# Interface mutations in an antibody Fv against an EthD domain-containing protein

The target is an EthD domain-containing protein from Actinomycetota.

Target sequence: MFKAVVLWERAPDADWYARHTELCKQVPGVTFRAGRILGSPAGKPDREQYAEFEFADRESFDRGMSSMEMGAAVEDGQTQGIPFHVYFVEVA

Starting Fv, numbered sequentially along each chain: VH: QVQLVQSGAEVKKPGASVKVSCKASGYDFTIMLTHWVRQAPGQGLEYMGWINLLSGSTNYAQKFQGRVTMTRDTSISTVYMEVRRLRSDDTAVYYCATVAGSTQVWGQGTLVTVSS VL: DIVMTQSPSSLSASVGDRVTITCRASQNIGKSLHWYQHEPGKAPKLLIYAASLLTGGVTSRFSGSGSGTDFTLTISTLQPEDFATYYCLQSAHKDETFGGGTKVDIK

All structures and binding effects here are computed predictions, not measurements.

## Round 1

Once heavy-chain I31T and light-chain L53K are made, the predicted interaction is strengthened, and both enter the working design. In CDR-L2, leucine only grazes target Q26, whereas the longer, polar lysine hydrogen-bonds to it. Position 31 in CDR-H1 makes no steady contact in either form, so the lysine is the likelier contributor, though it is not tested alone. Elsewhere, light-chain T55 gains contact with target M68, while CDR-H3 loosens its hold on target A72 and E75.

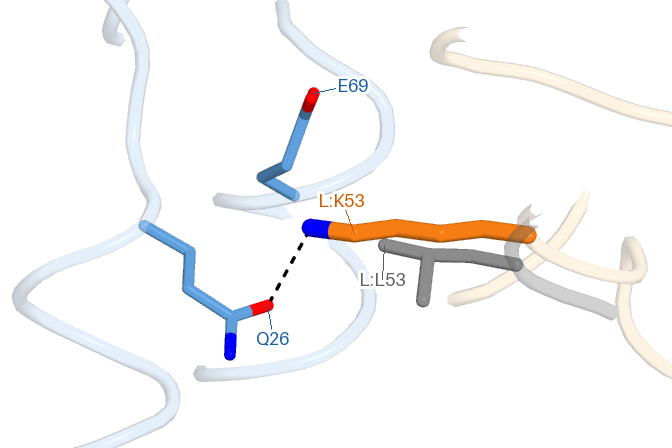
Light-chain L53K beside target Q26 and E69, with the old side chain gray, the new one orange and target residues blue. The close-ups each come from a single predicted structure, whose polar contacts are dashed; some don't hold up in repeat predictions, and the text doesn't count them.

## Round 2

The model predicts that light-chain S32N and S91A leave the interface about as strong, and neither is kept. Position 32 in CDR-L1 has no lasting contact as serine or asparagine, and position 91 in CDR-L3 only brushes target R63, with or without its hydroxyl.

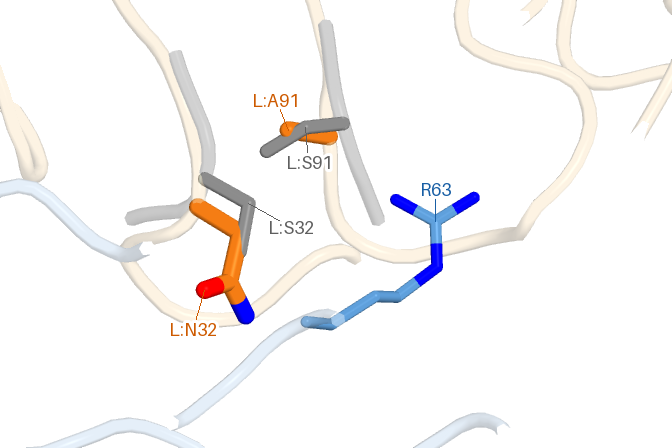
Light-chain S91A and S32N with target R63.

## Round 3

Applied to the working design, heavy-chain S57T and S102T are predicted to disfavor binding and are dropped. In CDR-H3, S102 hydrogen-bonds to target E75; threonine instead rests against A72 and E75 without that bond. Its extra methyl group may turn the hydroxyl away from the carboxylate. Position 57 in CDR-H2 stays peripheral, skimming target D62 and now R58.

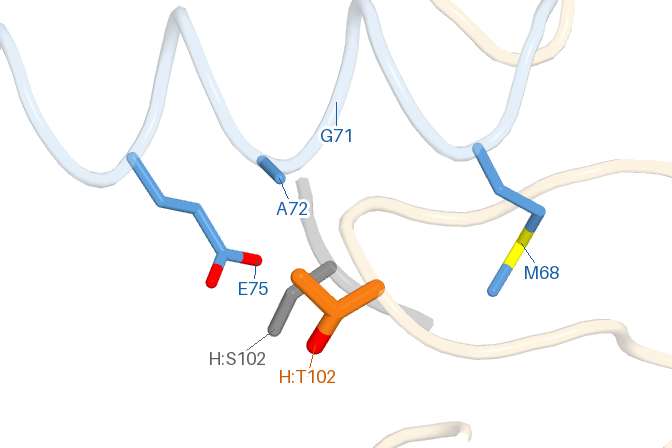
Heavy-chain S102T with target M68, G71, A72 and E75.

## Round 4

Once heavy-chain T30R and L54F are made, the modelled interaction is undermined, so the working design stands. Position 30 in CDR-H1 exchanges target M70 for V74, while position 54 in CDR-H2 meets target F88 as either residue. Placing a charge on this hydrophobic surface may be costly. Heavy-chain V99 also loses target S66, and light-chain T55 loses target M68.

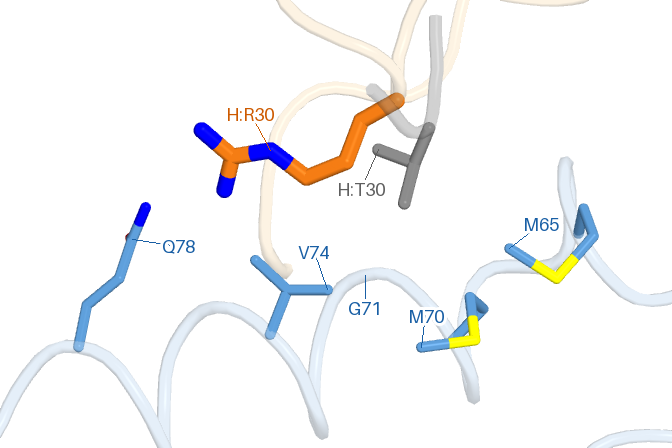
Heavy-chain T30R with target M65, M70, V74 and Q78.

## Round 5

According to the model, heavy-chain F29M and T103P greatly weaken the interface, and both are discarded. F29 in CDR-H1 sits among target M65, M70, V74, V86 and F88, while T103 in CDR-H3 lies at the edge of target M68. The variant cannot be placed reliably, so its contacts are unknown. Flexible methionine may fill the patch less well than a ring, or proline may distort CDR-H3.

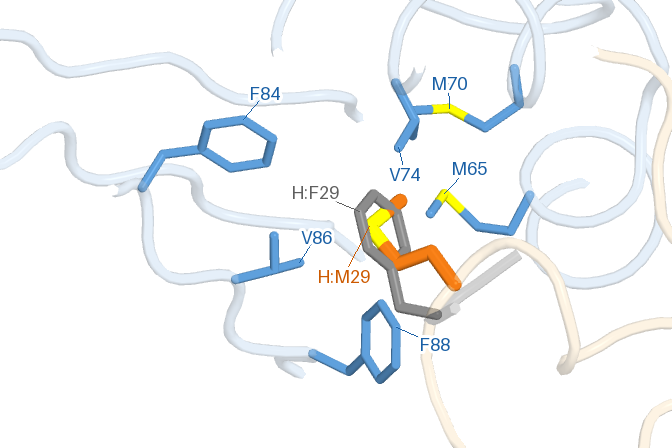
Heavy-chain F29M with target M65, M70, V74, F84, V86 and F88.

## Round 6

Applied to the working design, heavy-chain S102D and light-chain Y49R strongly disfavor predicted binding and are set aside. No dependable binding geometry emerges, but the earlier contacts suggest possible causes. Aspartate would face the like charge of target E75, where serine makes a hydrogen bond, and arginine removes a framework aromatic ring that lies against target M68 and E69.

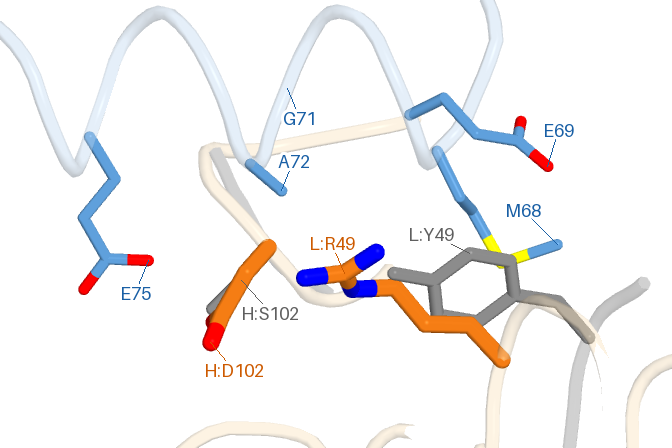
Heavy-chain S102D and light-chain Y49R with target M68, E69, A72 and E75.

## Round 7

Once heavy-chain S57T and light-chain S32N are made, the predicted interaction is greatly strengthened, and both join the working design. Where serine has no steady partner, light-chain N32 lies against target P28 and hydrogen-bonds to E69 and the Q26 backbone, plausibly because its amide reaches farther. Heavy-chain position 57 still only grazes target D62. Heavy-chain W50 gains target E59 and S102 regains its fuller hold on A72 and E75, although heavy-chain F29 leaves target V86 and F88.

The contacts point to the asparagine, yet it makes none of these bonds alongside S91A in round 2. Its benefit appears to depend on context, and neither mutation can take sole credit.

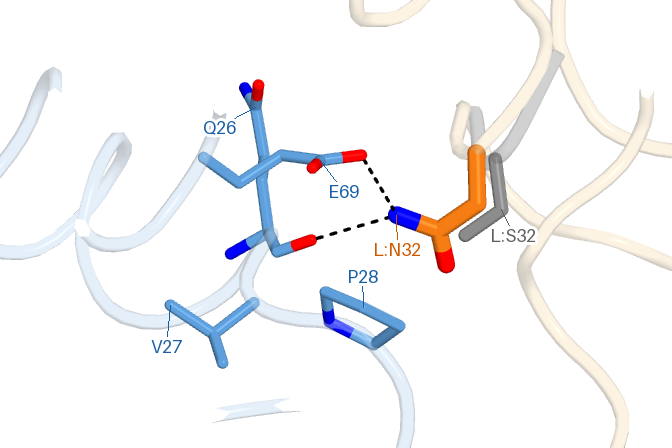
Light-chain S32N with target Q26, V27, P28 and E69, the old binder laid onto the new pose.

## Round 8

The model predicts that heavy-chain L33I and S102T sharply weaken the interface, and neither is retained. Position 33 in CDR-H1 keeps target D62 and S66. Threonine 102 still touches target A72 and hydrogen-bonds to E75, but the backbone hydrogen bond with E75 disappears. Heavy-chain Q104 and light-chain H34 also lose target M68. Both new side chains branch close to the backbone, which may alter how the loops settle.

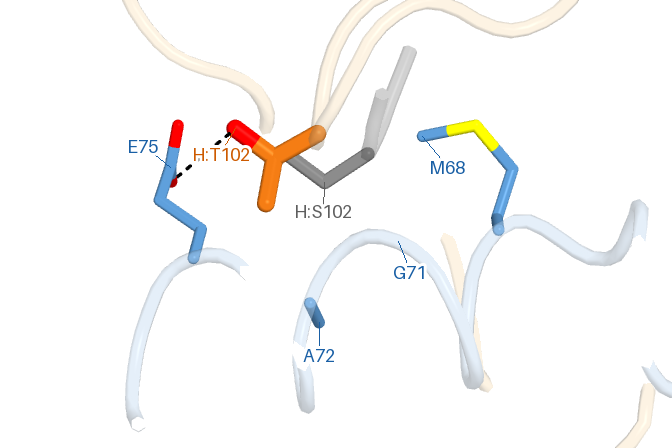
Heavy-chain S102T beside target M68, G71, A72 and E75.

## Round 9

Applied to the working design, heavy-chain L33I and light-chain S91A are expected to disfavor binding strongly and are rejected. Isoleucine preserves leucine's contacts with target D62 and S66, but the backbone hydrogen bond between light-chain position 91 and target R63 fades to a glancing contact. The binder shifts, separating heavy-chain W50, V99 and Q104 from target E59, S66 and M68, respectively. The cost may therefore lie in overall seating.

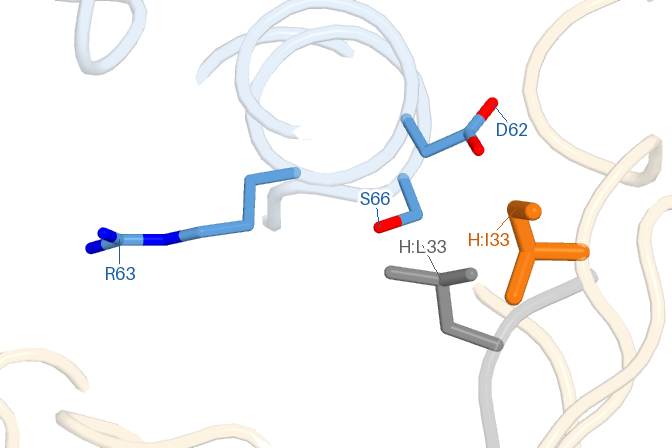
Heavy-chain L33I with target D62, R63 and S66.

## Round 10

Once light-chain S91A and H93G are made, the computed interaction is severely undermined, leaving the working design unchanged. Position 91 again loses its backbone bond with target R63, which position 93 only skims before and after. Heavy-chain S102 also loses target A72 and its backbone bond with E75. Trimming these side chains may remove support for the shape of CDR-L3.

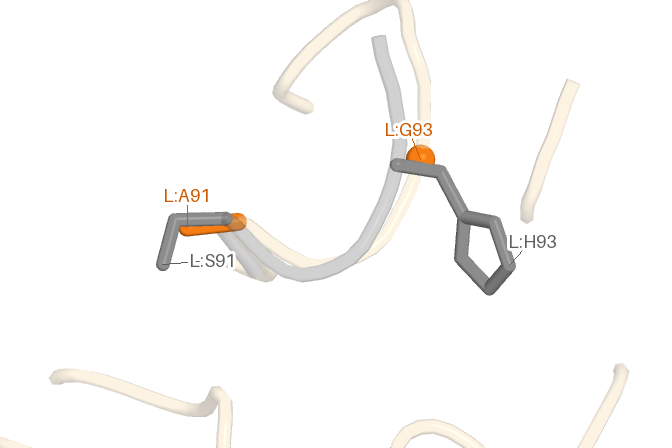
Light-chain S91A and H93G, with the old binder laid onto the new pose.

## Round 11

In the model, heavy-chain S102T and light-chain D95V greatly weaken the interface and are not carried forward. Threonine presses against target G71, A72 and E75 but lacks serine's hydrogen bonds to E75, suggesting that packing is a poor substitute here. Position 95 in CDR-L3 has no steady target partner in either form, though losing its charge could act indirectly.

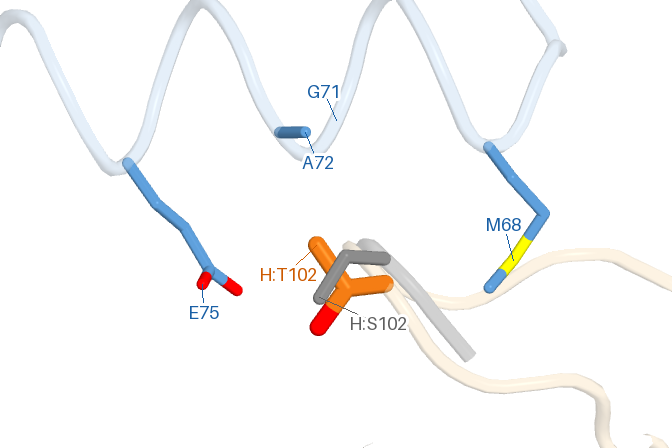
Heavy-chain S102T near target M68, G71, A72 and E75.

## Round 12

Applied to the working design, heavy-chain M32A and light-chain H93G strongly disfavor modelled binding and are dropped. Methionine and alanine in CDR-H1 both make only marginal contact with target S66. The glycine gains a backbone hydrogen bond with target R63 as neighboring light-chain A92 loses its own. This exchange does not explain so large a decline.

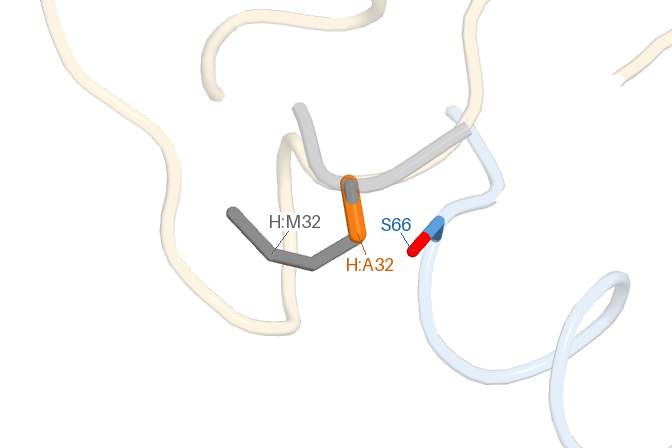
Heavy-chain M32A with target S66.

## Round 13

Once heavy-chain T30I and light-chain K94Y are made, the predicted interaction is much weaker, and neither is kept. Isoleucine settles against target V74, replacing threonine's faint contacts with M65, S66, S67 and G71. In CDR-L3, lysine lies against target E59, whereas tyrosine finds no steady partner. Removing a positive charge beside this glutamate may matter, but the binder also shifts, and heavy-chain W50, V99 and S102 all lose contacts.

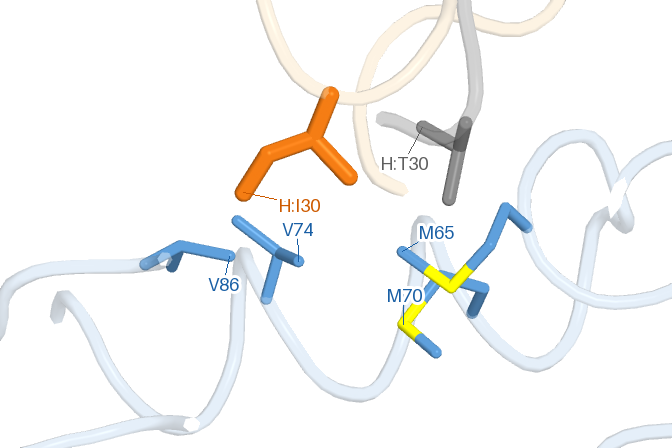
Heavy-chain T30I with target M65, M70, V74 and V86, the old binder laid onto the new pose.

## Round 14

The model predicts that heavy-chain F29S and light-chain N32H severely weaken the interface, so the working design stands. The small, polar serine gives up phenylalanine's packing with target M65, M70 and V74. Histidine keeps target P28 but loses asparagine's hydrogen bonds to Q26 and E69. Either loss could account for the result.

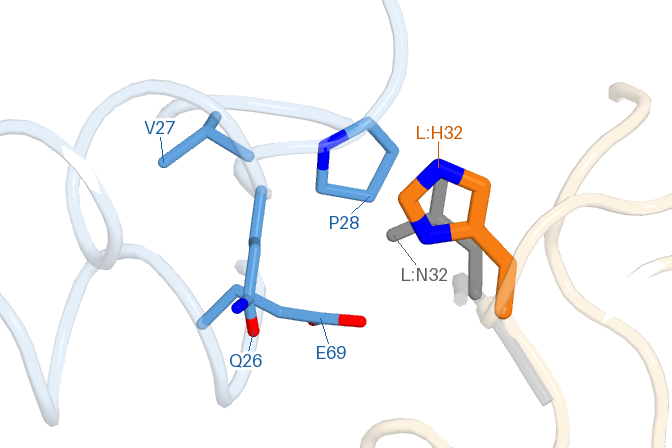
Light-chain N32H with target Q26, V27, P28 and E69.

## Round 15

Applied to the working design, heavy-chain L33I and light-chain N32H strongly disfavor predicted binding and are discarded. Position 33 still meets target D62 and S66, while histidine again retains only target P28. Heavy-chain F29 stays engaged this time, which suggests that the rigid imidazole is a poor replacement for the amide. However, L33I also appears only in weakened variants and may share the cost.

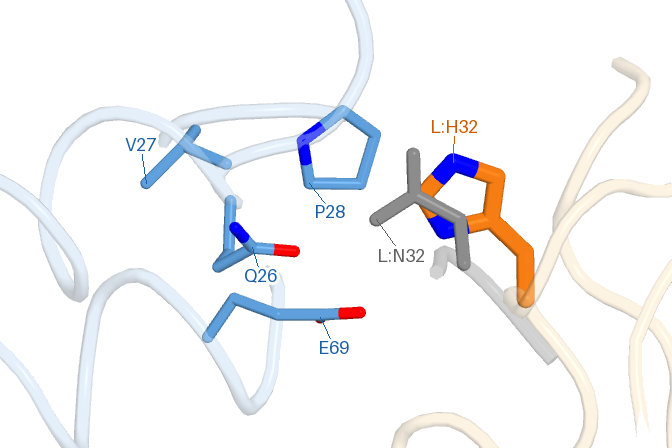
Light-chain N32H beside target Q26, V27, P28 and E69.

## Round 16

Once heavy-chain F29N and light-chain H93G are made, the modelled interaction is undermined, and both are set aside. The polar asparagine abandons target M65, M70 and V74, while position 93 remains at the fringe of target R63. Light-chain K94 gains a salt bridge with target E59, and light-chain K53 meets target L23, which may soften the loss.

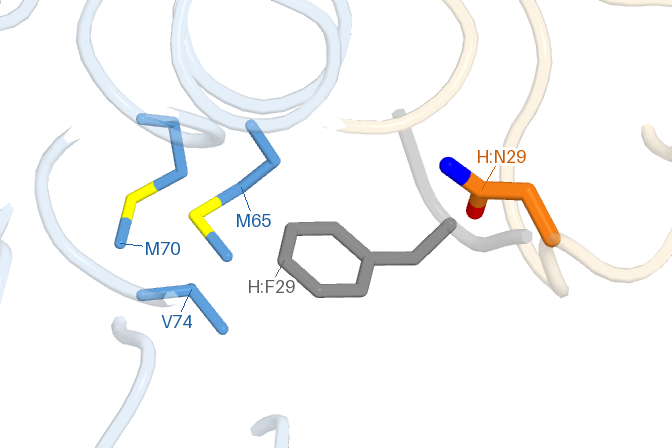
Heavy-chain F29N with target M65, M70 and V74.

## Round 17

According to the model, heavy-chain N52R and light-chain S91W greatly weaken the interface, and neither is adopted. In the working design, N52 in CDR-H2 lightly touches target D62, and S91 has its backbone bond with target R63. The variant yields no trustworthy placement. Both replacements are much bulkier, so crowding is plausible but unconfirmed.

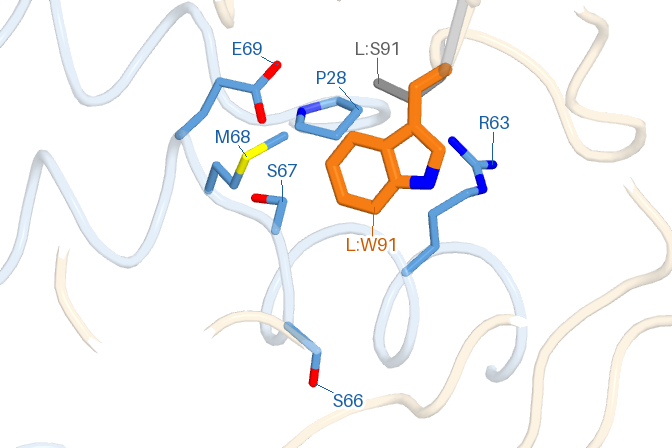
Light-chain S91W laid onto the earlier design's pose, with target P28, R63, S66, S67, M68 and E69.

## The final design and what the target favors

The best design overall is that of round 7, carrying heavy-chain I31T and S57T and light-chain S32N and L53K. It is predicted to bind far better than the starting Fv, with moderate confidence in the modelled interface.

Final sequence: VH: QVQLVQSGAEVKKPGASVKVSCKASGYDFTTMLTHWVRQAPGQGLEYMGWINLLSGTTNYAQKFQGRVTMTRDTSISTVYMEVRRLRSDDTAVYYCATVAGSTQVWGQGTLVTVSS VL: DIVMTQSPSSLSASVGDRVTITCRASQNIGKNLHWYQHEPGKAPKLLIYAASKLTGGVTSRFSGSGSGTDFTLTISTLQPEDFATYYCLQSAHKDETFGGGTKVDIK

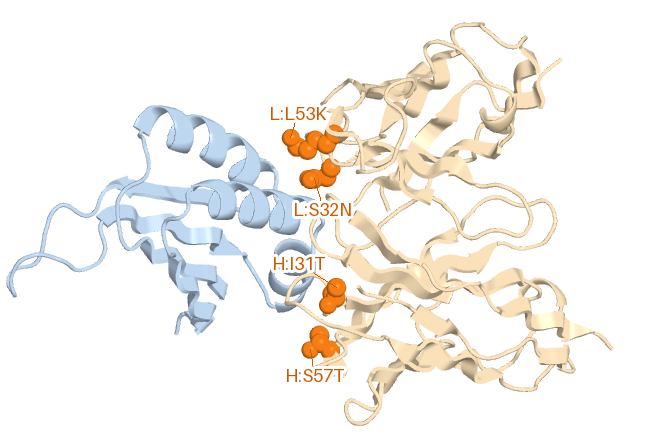
The final complex, with the target pale blue, the binder pale orange and side chains that differ from the start as orange spheres.

Because every round pairs mutations, preferences at single positions remain inferences. The predictions favor phenylalanine at heavy-chain 29, against the hydrophobic patch of target M65, M70 and V74. They also favor keeping target M68 surrounded by heavy-chain V99 and Q104 and light-chain H34, L46 and Y49, with heavy-chain L33 and W50 lying along the target helix that bears E59, D62 and S66.

The favored polar contacts come from compact side chains: asparagine at light-chain 32 for target Q26 and E69, serine at heavy-chain 102 for target E75, and serine at light-chain 91, where CDR-L3 makes backbone bonds with target R63. Lysine at light-chain 94 suits the acidic target E59. Light-chain K53 is retained, but its early bond to target Q26 is absent from the final interface.

The predictions argue against replacing the heavy-chain F29 ring, placing threonine or aspartate at heavy-chain 102, or using histidine at light-chain 32. They also suggest caution with isoleucine at heavy-chain 33, glycine at light-chain 93, and added bulk at heavy-chain 30 and 52 or light-chain 91. Against this target, even conservative mutations can keep their local packing while contacts elsewhere in the interface give way.